# Fitting a nanobody to a bacterial cupin domain

A tyrosine, offering an aromatic face and a polar tip, stands on a strand of our target, a bacterial cupin-domain protein. The site around it mixes hydrophobic and charged residues across strands and loops.

Target sequence: MTDVIVTSKDDARIWMEDQEVCREYYKTDKITFGMSELQPGAVGAIDPGHAEAHEVFFCVQGEVLCYVSQDNKYYHLKEGDAMLVPQGKDHKLFNIGDVKAILTWSCAPHQ

Starting nanobody (VHH): QLQLVESGGGLVQPGGSLRLSCEASGFGSSYFLDAWYRQAPGKQRELVAFINTNGRTFYADSVKGRFTISRDNAKNTVYLQMNSLRPEDTAIYYCAKMELKRSGEVEIYWGKGTPVTVSS

Modelled complex:
Amino acid sequence: MTDVIVTSKDDARIWMEDQEVCREYYKTDKITFGMSELQPGAVGAIDPGHAEAHEVFFCVQGEVLCYVSQDNKYYHLKEGDAMLVPQGKDHKLFNIGDVKAILTWSCAPHQ
Amino acid sequence: QLQLVESGGGLVQPGGSLRLSCEASGFGSSYFLDAWYRQAPGKQRELVAFINTNGRTFYADSVKGRFTISRDNAKNTVYLQMNSLRPEDTAIYYCAKMELKRSGEVEIYWGKGTPVTVSS
């Protein structure tokens, strides 16, 4: 890949993971990037971890509670927070706030 | 001293109802979420329901439409109304409070649990 690519929100691949709306902007051999939206009270599906990749979440708006089953622990992200999920750990997101939660996610290397 | 005391468990027929109570004492404002969990024999402890400080509720798919979590702040008590009970609801039910730490980690304080058996 040698070209600069701009992808609009409307052109991103969209799907649902339970109540989580996922948008994938890029999936290259080096990186995956996307975003998720959760309405207040929404719960996402358990998302299996990546055997060989780190995943970073950044909370753009609102807040989420993140459950990592391998640790049996919860982590809280509010607007402006980032979370690094190492390889081999899953996650499940809960919008515990009263506004729509918006997060980005990145994996590297790509899954 | 922090305490969570569950009550209301017992033996009930399929299709019956139970109301669990969890009376809390000693918890401060850093505890931002109340929950019910359950653990069936030989299985991992699983979420049943959350309620946040504004009263917004969250339910596991397996209990949606049958169970209702609620809170009475004046009594420091969280409830789980369980209707249309099924044998697969048999478990020890735990109330829990979640505290947000500065690190972003969430710490869970567990109650002792109250057993619920759904059997004919």

All structures and binding outcomes here are computed, not measured. Numbering runs sequentially along each chain, without an antibody scheme. Target residues are always identified as such; the rest belong to the binder's framework or binding loops (CDRs). Each step edits the template, the best design so far.

## Step 1: Leu33 to His

Leu33 in CDR1 grazes the target's Leu65 and Ile96. What does a polar histidine do here?

Result: Computed binding goes down, and the template stays. The variant cannot be placed reliably, but histidine may suit these hydrophobic neighbours less well.

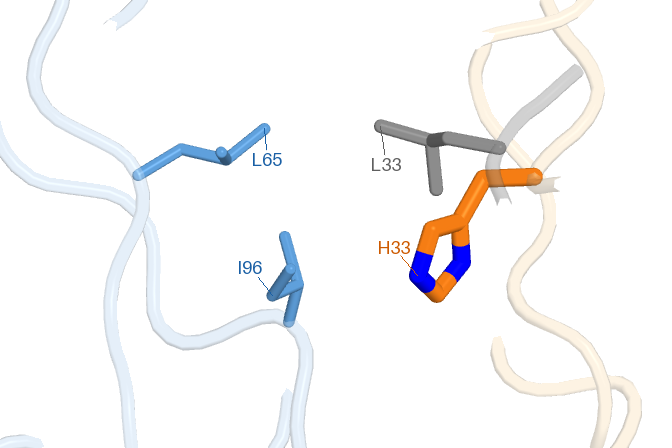
Leu33 to His, with the old side chain gray, the new one orange and target Leu65 and Ile96 blue. Only one of the repeated predictions is pictured each time, with dashes for its possible hydrogen bonds; only those that persist from model to model count as bonds in the text.

## Step 2: Val106 to Tyr

Val106 in CDR3 rests against target Tyr74 and Tyr75, sharing a backbone hydrogen bond with the former. How does a large aromatic ring fare?

Result: The edit is expected to reduce affinity greatly. No dependable pose emerges; the ring may be too bulky where the backbones meet.

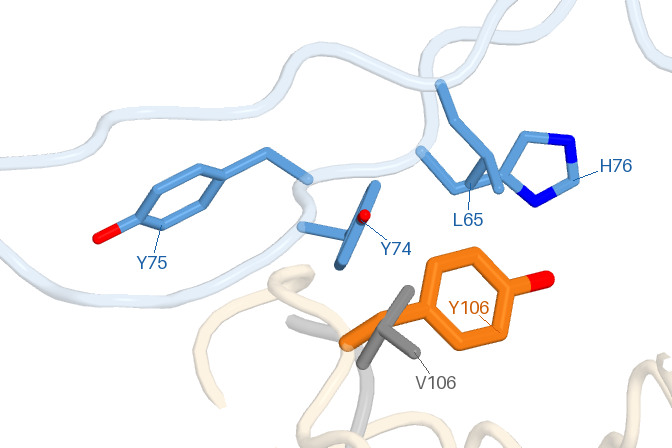
Val106 to Tyr beside target Leu65, Tyr74, Tyr75 and His76.

## Step 3: Ile108 to Val

Ile108 in CDR3 also leans on target Tyr74. What happens when it loses one carbon?

Result: The variant is predicted to bind more tightly and becomes the template. Valine keeps the contact, while Phe50 leaves target Leu65. These contacts do not explain the gain.

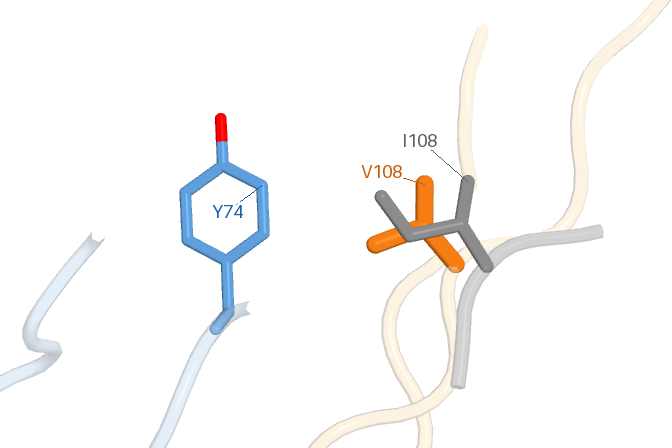
Ile108 to Val beside target Tyr74.

## Step 4: Phe58 to Tyr

In this template, Phe58 in CDR2 touches target Val43. What does adding a hydroxyl do?

Result: It is predicted to destabilize the complex. Tyrosine reaches target Gly41 as well as Val43, but its hydroxyl may lose water without gaining a partner.

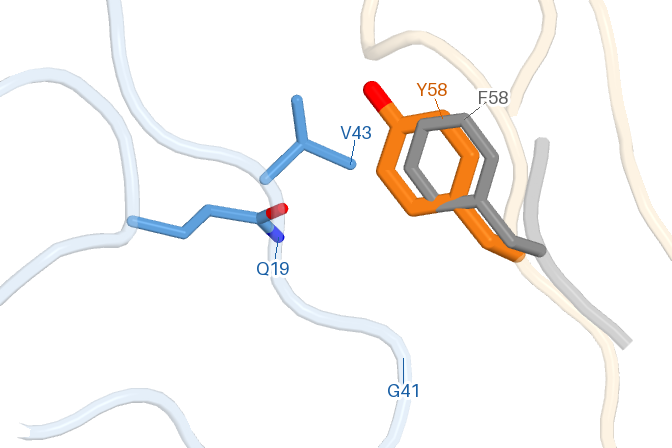
Phe58 to Tyr near target Gln19, Gly41 and Val43.

## Step 5: Phe58 to Arg, Arg102 to Ser

Phe58 lies against target Val43, while Arg102 in CDR3 has no lasting contact. What if they become arginine and serine, respectively?

Result: Computed binding goes down sharply, leaving no trustworthy pose. Placing a charge on a hydrophobic surface is a plausible cause, though either edit could contribute.

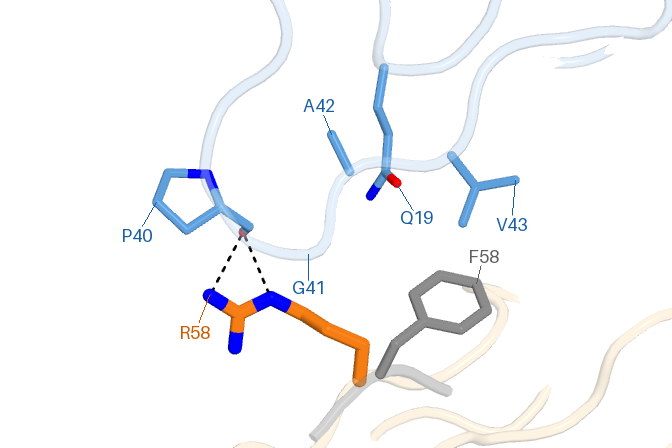
Phe58 to Arg near target Pro40, Gly41, Ala42 and Val43.

## Step 6: Phe32 to Val

Phe32 in CDR1 spans target Leu65, His76 and Ile96. How does the smaller valine compare?

Result: This variant is predicted to bind more weakly. Valine makes no steady contact, probably because it lacks the ring's reach.

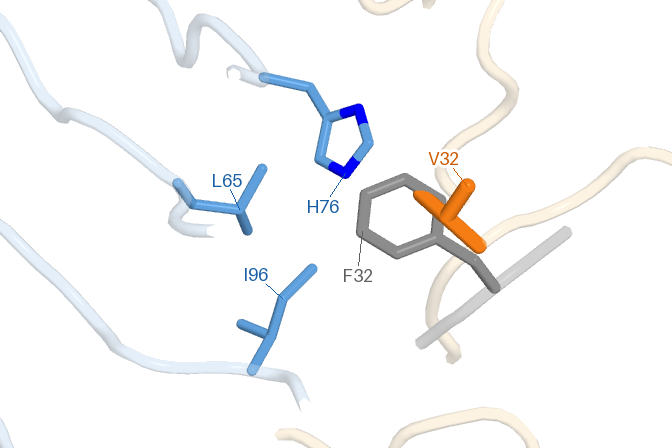
Phe32 to Val with target Leu65, His76 and Ile96.

## Step 7: Gly28 to Thr

Gly28 in CDR1 has no regular partner on the target. Does threonine make a difference?

Result: It is expected to enhance affinity and joins the template. Thr28 makes no steady contact either, but the pose shifts. Phe50, Arg56 and Phe58 gain target Leu65, Gly41 and Asn95, respectively. Phe32 leaves target Leu65 and Ile96, and Tyr37 loses its hydrogen bond to target Tyr74. Replacing flexible glycine may restrict the loop's shape.

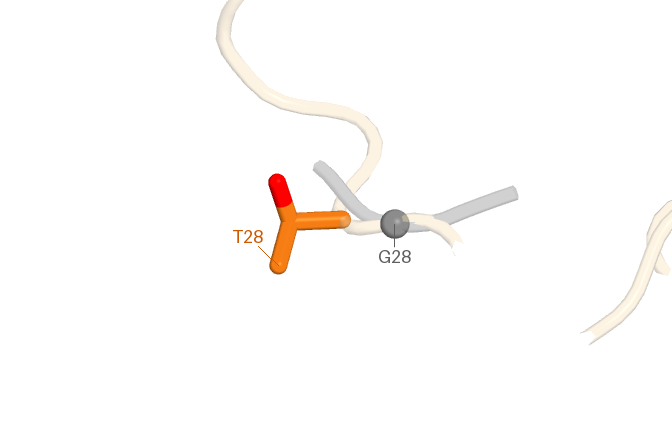
Gly28 to Thr, with no target residue close enough to draw.

## Step 8: Asn52 to Arg, Phe58 to Tyr

Asn52 in CDR2 hydrogen-bonds to the backbone of target Ile96, and Phe58 covers target Gly41, Val43, Asn95 and Ile96. What do arginine and tyrosine do together?

Result: Computed binding goes down. Arg52 keeps the bond, presses against target Ile96 and forms a salt bridge with target Glu63. Tyr58 touches just target Val43 and Phe94. Lost packing may matter, but the edits cannot be separated here.

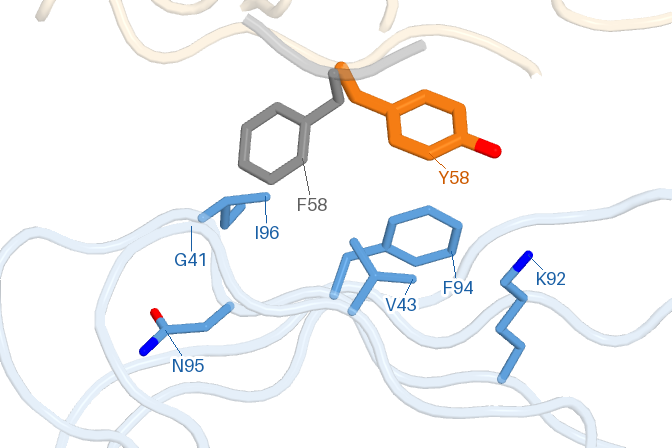
Phe58 to Tyr among target Gly41, Val43, Phe94, Asn95 and Ile96.

## Step 9: Asn52 to Arg, Arg56 to Val

Asn52 bonds to target Ile96, while Arg56 in CDR2 touches target Pro40 and Gly41 and pairs with target Asp98. What if arginine moves to position 52, leaving valine at 56?

Result: The pair is predicted to destabilize the complex. Arg52 keeps the backbone bond and bridges to target Glu63; Val56 touches target Asp98. The pose shifts, trading contacts elsewhere, so the cause is unclear.

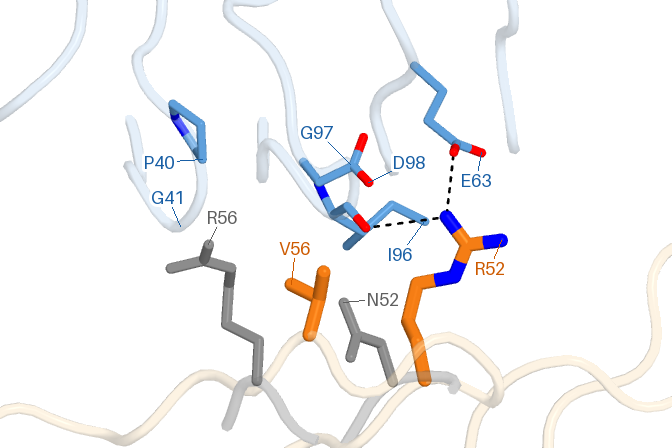
Arg56 to Val and Asn52 to Arg near target Pro40, Gly41, Glu63, Ile96 and Asp98.

## Step 10: Lys101 to Tyr

Lys101 in CDR3 makes no persistent target contact. What follows from putting tyrosine there?

Result: Weaker binding is predicted. Tyrosine finds no partner, and the pose shifts: Phe32 regains its earlier packing, while the CDR2 contacts gained in step 7 disappear. The effect appears indirect.

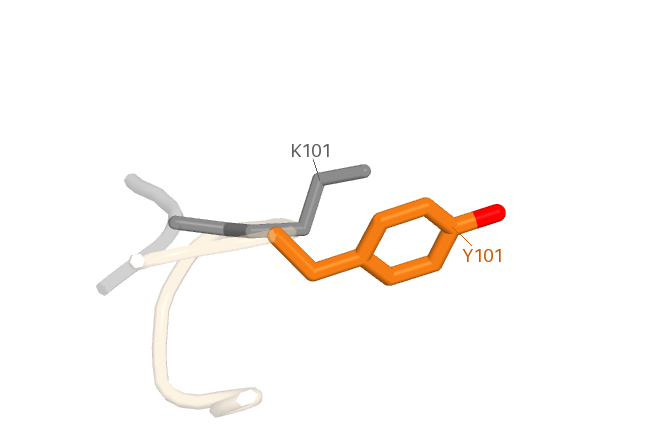
Lys101 to Tyr, with no target residue near enough to show.

## Step 11: Asn52 to Phe, Val106 to Ala

Asn52 bonds to target Ile96, and Val106 sits against target Tyr74 and Tyr75. What happens with phenylalanine at the first position and alanine at the second?

Result: Together they are expected to reduce affinity greatly, and the pose is uncertain. Phenylalanine's side chain cannot make that hydrogen bond, and alanine offers less packing surface, so either could be responsible.

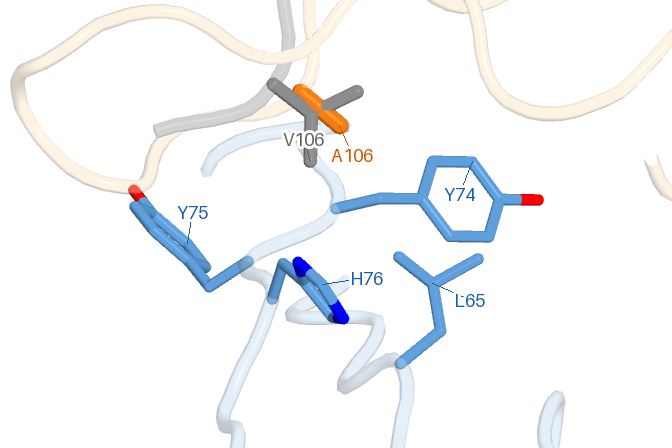
Val106 to Ala beside target Leu65, Tyr74, Tyr75 and His76.

## Step 12: Arg56 to Leu, Arg102 to Asp

Arg56 touches target Pro40 and Gly41 and forms a salt bridge with target Asp98. Arg102 now makes a backbone hydrogen bond to target Lys78. How does replacing both arginines play out?

Result: Computed binding goes up, and both edits enter the template. Leu56 retains only target Gly41, Asp102 keeps the backbone bond, and Asn54 loses its hydrogen bond to target Asp98. Aspartate may suit the nearby lysine's positive charge, but neither edit can be credited alone.

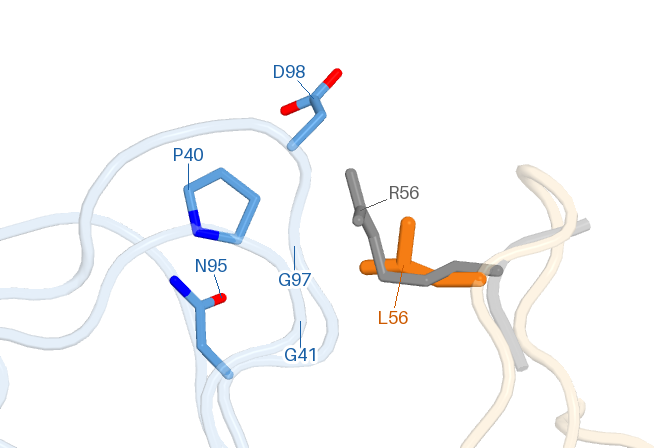
Arg56 to Leu near target Pro40, Gly41 and Asp98.

## Step 13: Phe58 to Tyr

Phe58 now nestles among target Gly41, Val43, Phe94, Asn95 and Ile96. How does tyrosine fare in this setting?

Result: The edit is expected to reduce affinity. Only target Val43 and Phe94 stay in contact, suggesting that the hydroxyl keeps the ring from seating fully.

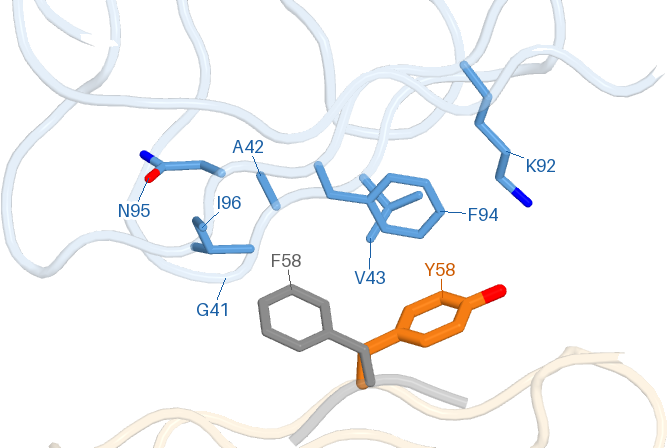
Phe58 to Tyr with target Gly41, Val43, Phe94, Asn95 and Ile96.

## Step 14: Asn52 to Arg

Asn52 still bonds to the backbone of target Ile96. What does arginine do on its own?

Result: The variant is predicted to bind far more weakly. Arg52 keeps the bond and pairs with target Glu63, but Tyr31 loses its hydrogen bond to that glutamate, and framework residues Gln44 and Arg45 release target Asn72. Despite gains elsewhere, the long side chain may displace more valuable contacts.

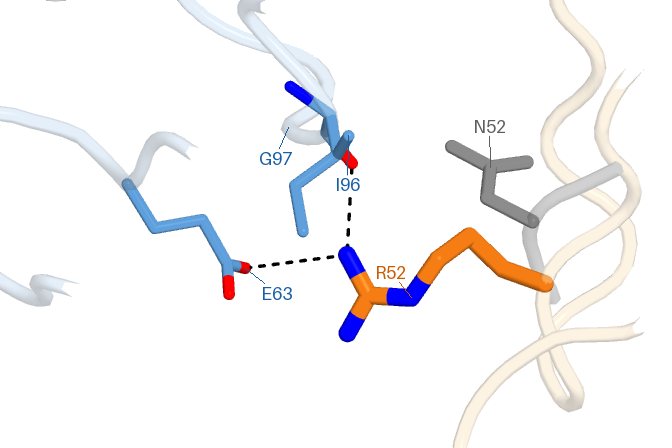
Asn52 to Arg near target Glu63, Ile96 and Gly97.

## Step 15: Leu100 to Val

Leu100 in CDR3 lies against target His76. What does shortening it do?

Result: Computed binding goes down steeply. Valine still touches the histidine, and Phe32 and Tyr37 gain contacts, but the links to target Glu63 and Asn72 lost in step 14 vanish here too. Leucine's length may help position the whole binder.

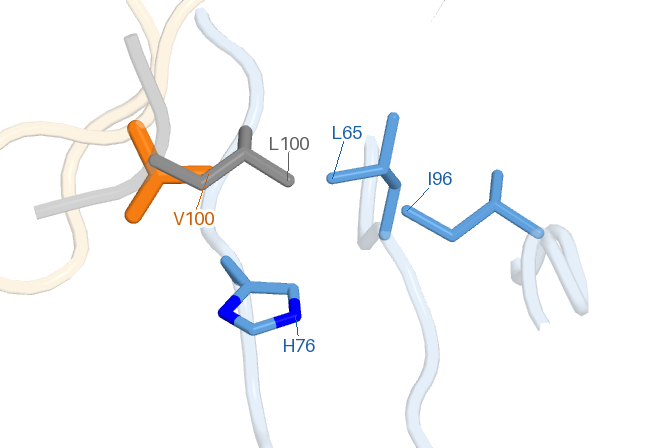
Leu100 to Val with target Leu65, His76 and Ile96.

## Step 16: Val106 to Leu

Val106 contacts target Tyr74 and Tyr75. How does leucine, one carbon larger, compare?

Result: It is predicted to destabilize the complex severely, and no reliable pose is found. Together with step 2, this suggests a space suited to valine's compact shape.

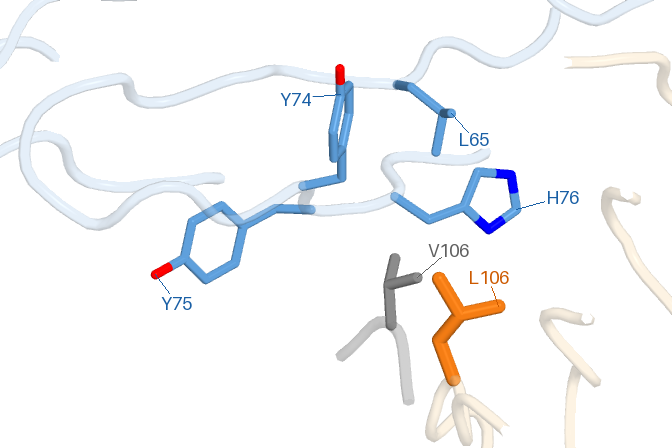
Val106 to Leu, laid onto the earlier design's pose, with target Leu65, Tyr74, Tyr75 and His76.

## Step 17: Asp102 to Glu

Asp102 makes a backbone hydrogen bond to target Lys78. Does a longer acid matter?

Result: Computed binding is about the same, so the template keeps aspartate. Glutamate preserves both the bond and the charge, which probably explains the tie.

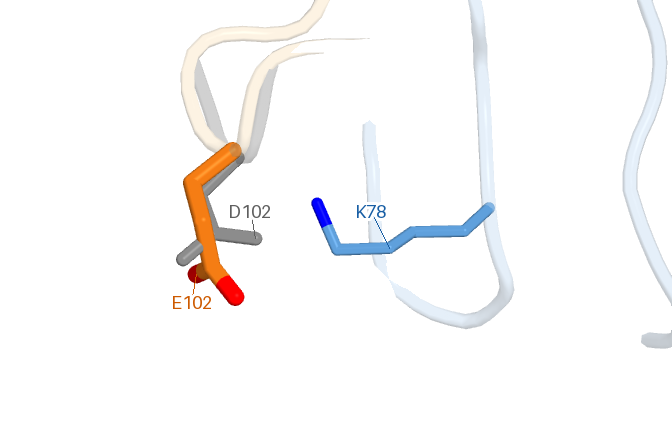
Asp102 to Glu beside target Lys78.

## Step 18: Tyr31 to His, Phe50 to Thr

Tyr31 in CDR1 hydrogen-bonds to target Glu63 and touches target His76. Phe50 in CDR2 covers target Leu65, Phe94 and Ile96. What happens when both become smaller?

Result: Far weaker binding is predicted, with no credible pose. Threonine may leave the hydrophobic patch uncovered, histidine may miss the glutamate, or both.

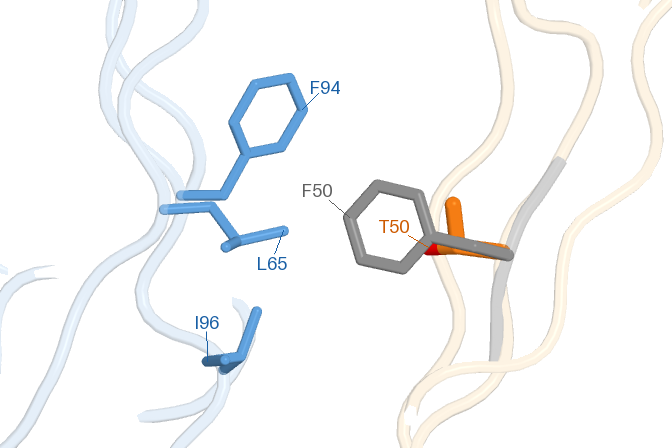
Phe50 to Thr, overlaid on the earlier design's pose, with target Leu65, Phe94 and Ile96.

## Step 19: Asn54 to Lys

Asn54 in CDR2 only brushes target Asp98. What does a positive charge do here?

Result: Expected affinity is essentially unchanged, and the template stays. Lysine lies against the aspartate and forms a salt bridge, whose benefit may be offset by the cost of shedding water.

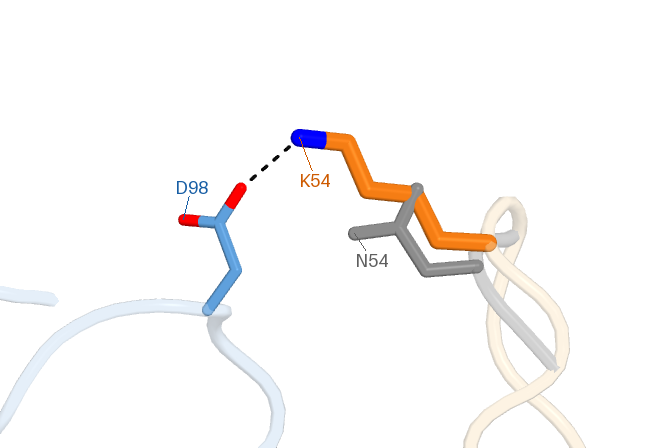
Asn54 to Lys beside target Asp98.

## What this target wants

The best design comes from step 12 and carries Gly28 to Thr, Arg56 to Leu, Arg102 to Asp and Ile108 to Val. It is predicted to bind far more tightly than the start, with moderate confidence in its modelled interface.

Final sequence: QLQLVESGGGLVQPGGSLRLSCEASGFTSSYFLDAWYRQAPGKQRELVAFINTNGLTFYADSVKGRFTISRDNAKNTVYLQMNSLRPEDTAIYYCAKMELKDSGEVEVYWGKGTPVTVSS

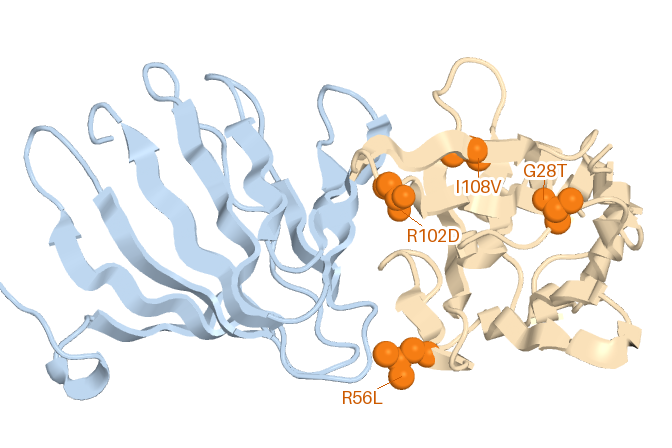
The final complex, with the target pale blue, the binder pale orange and side chains that differ from the start as orange spheres.

The predictions favor hydrophobic rings over the target's Val43, Leu65, Phe94 and Ile96, supplied by Phe50 and Phe58. Beside them, compact, polar Asn52 bonds to the target backbone, and Tyr31 reaches target Glu63.

Along the target strand from Lys73 to His76, they favor closely sized aliphatic side chains: leucine at binder position 100 and valine at 106 and 108. Met98 adds packing, Gly104 a backbone bond and Glu105 a salt bridge, though these three are untested. Threonine is preferred to glycine at 28, and Leu56 with Asp102 to the two arginines.

The predictions argue against a hydroxyl at 58, histidine at 33, arginine at 52, extra bulk at 106 and shrinking 32 or 100 to valine. New salt bridges bring no computed gain here, so fit appears to matter more than added charge pairs.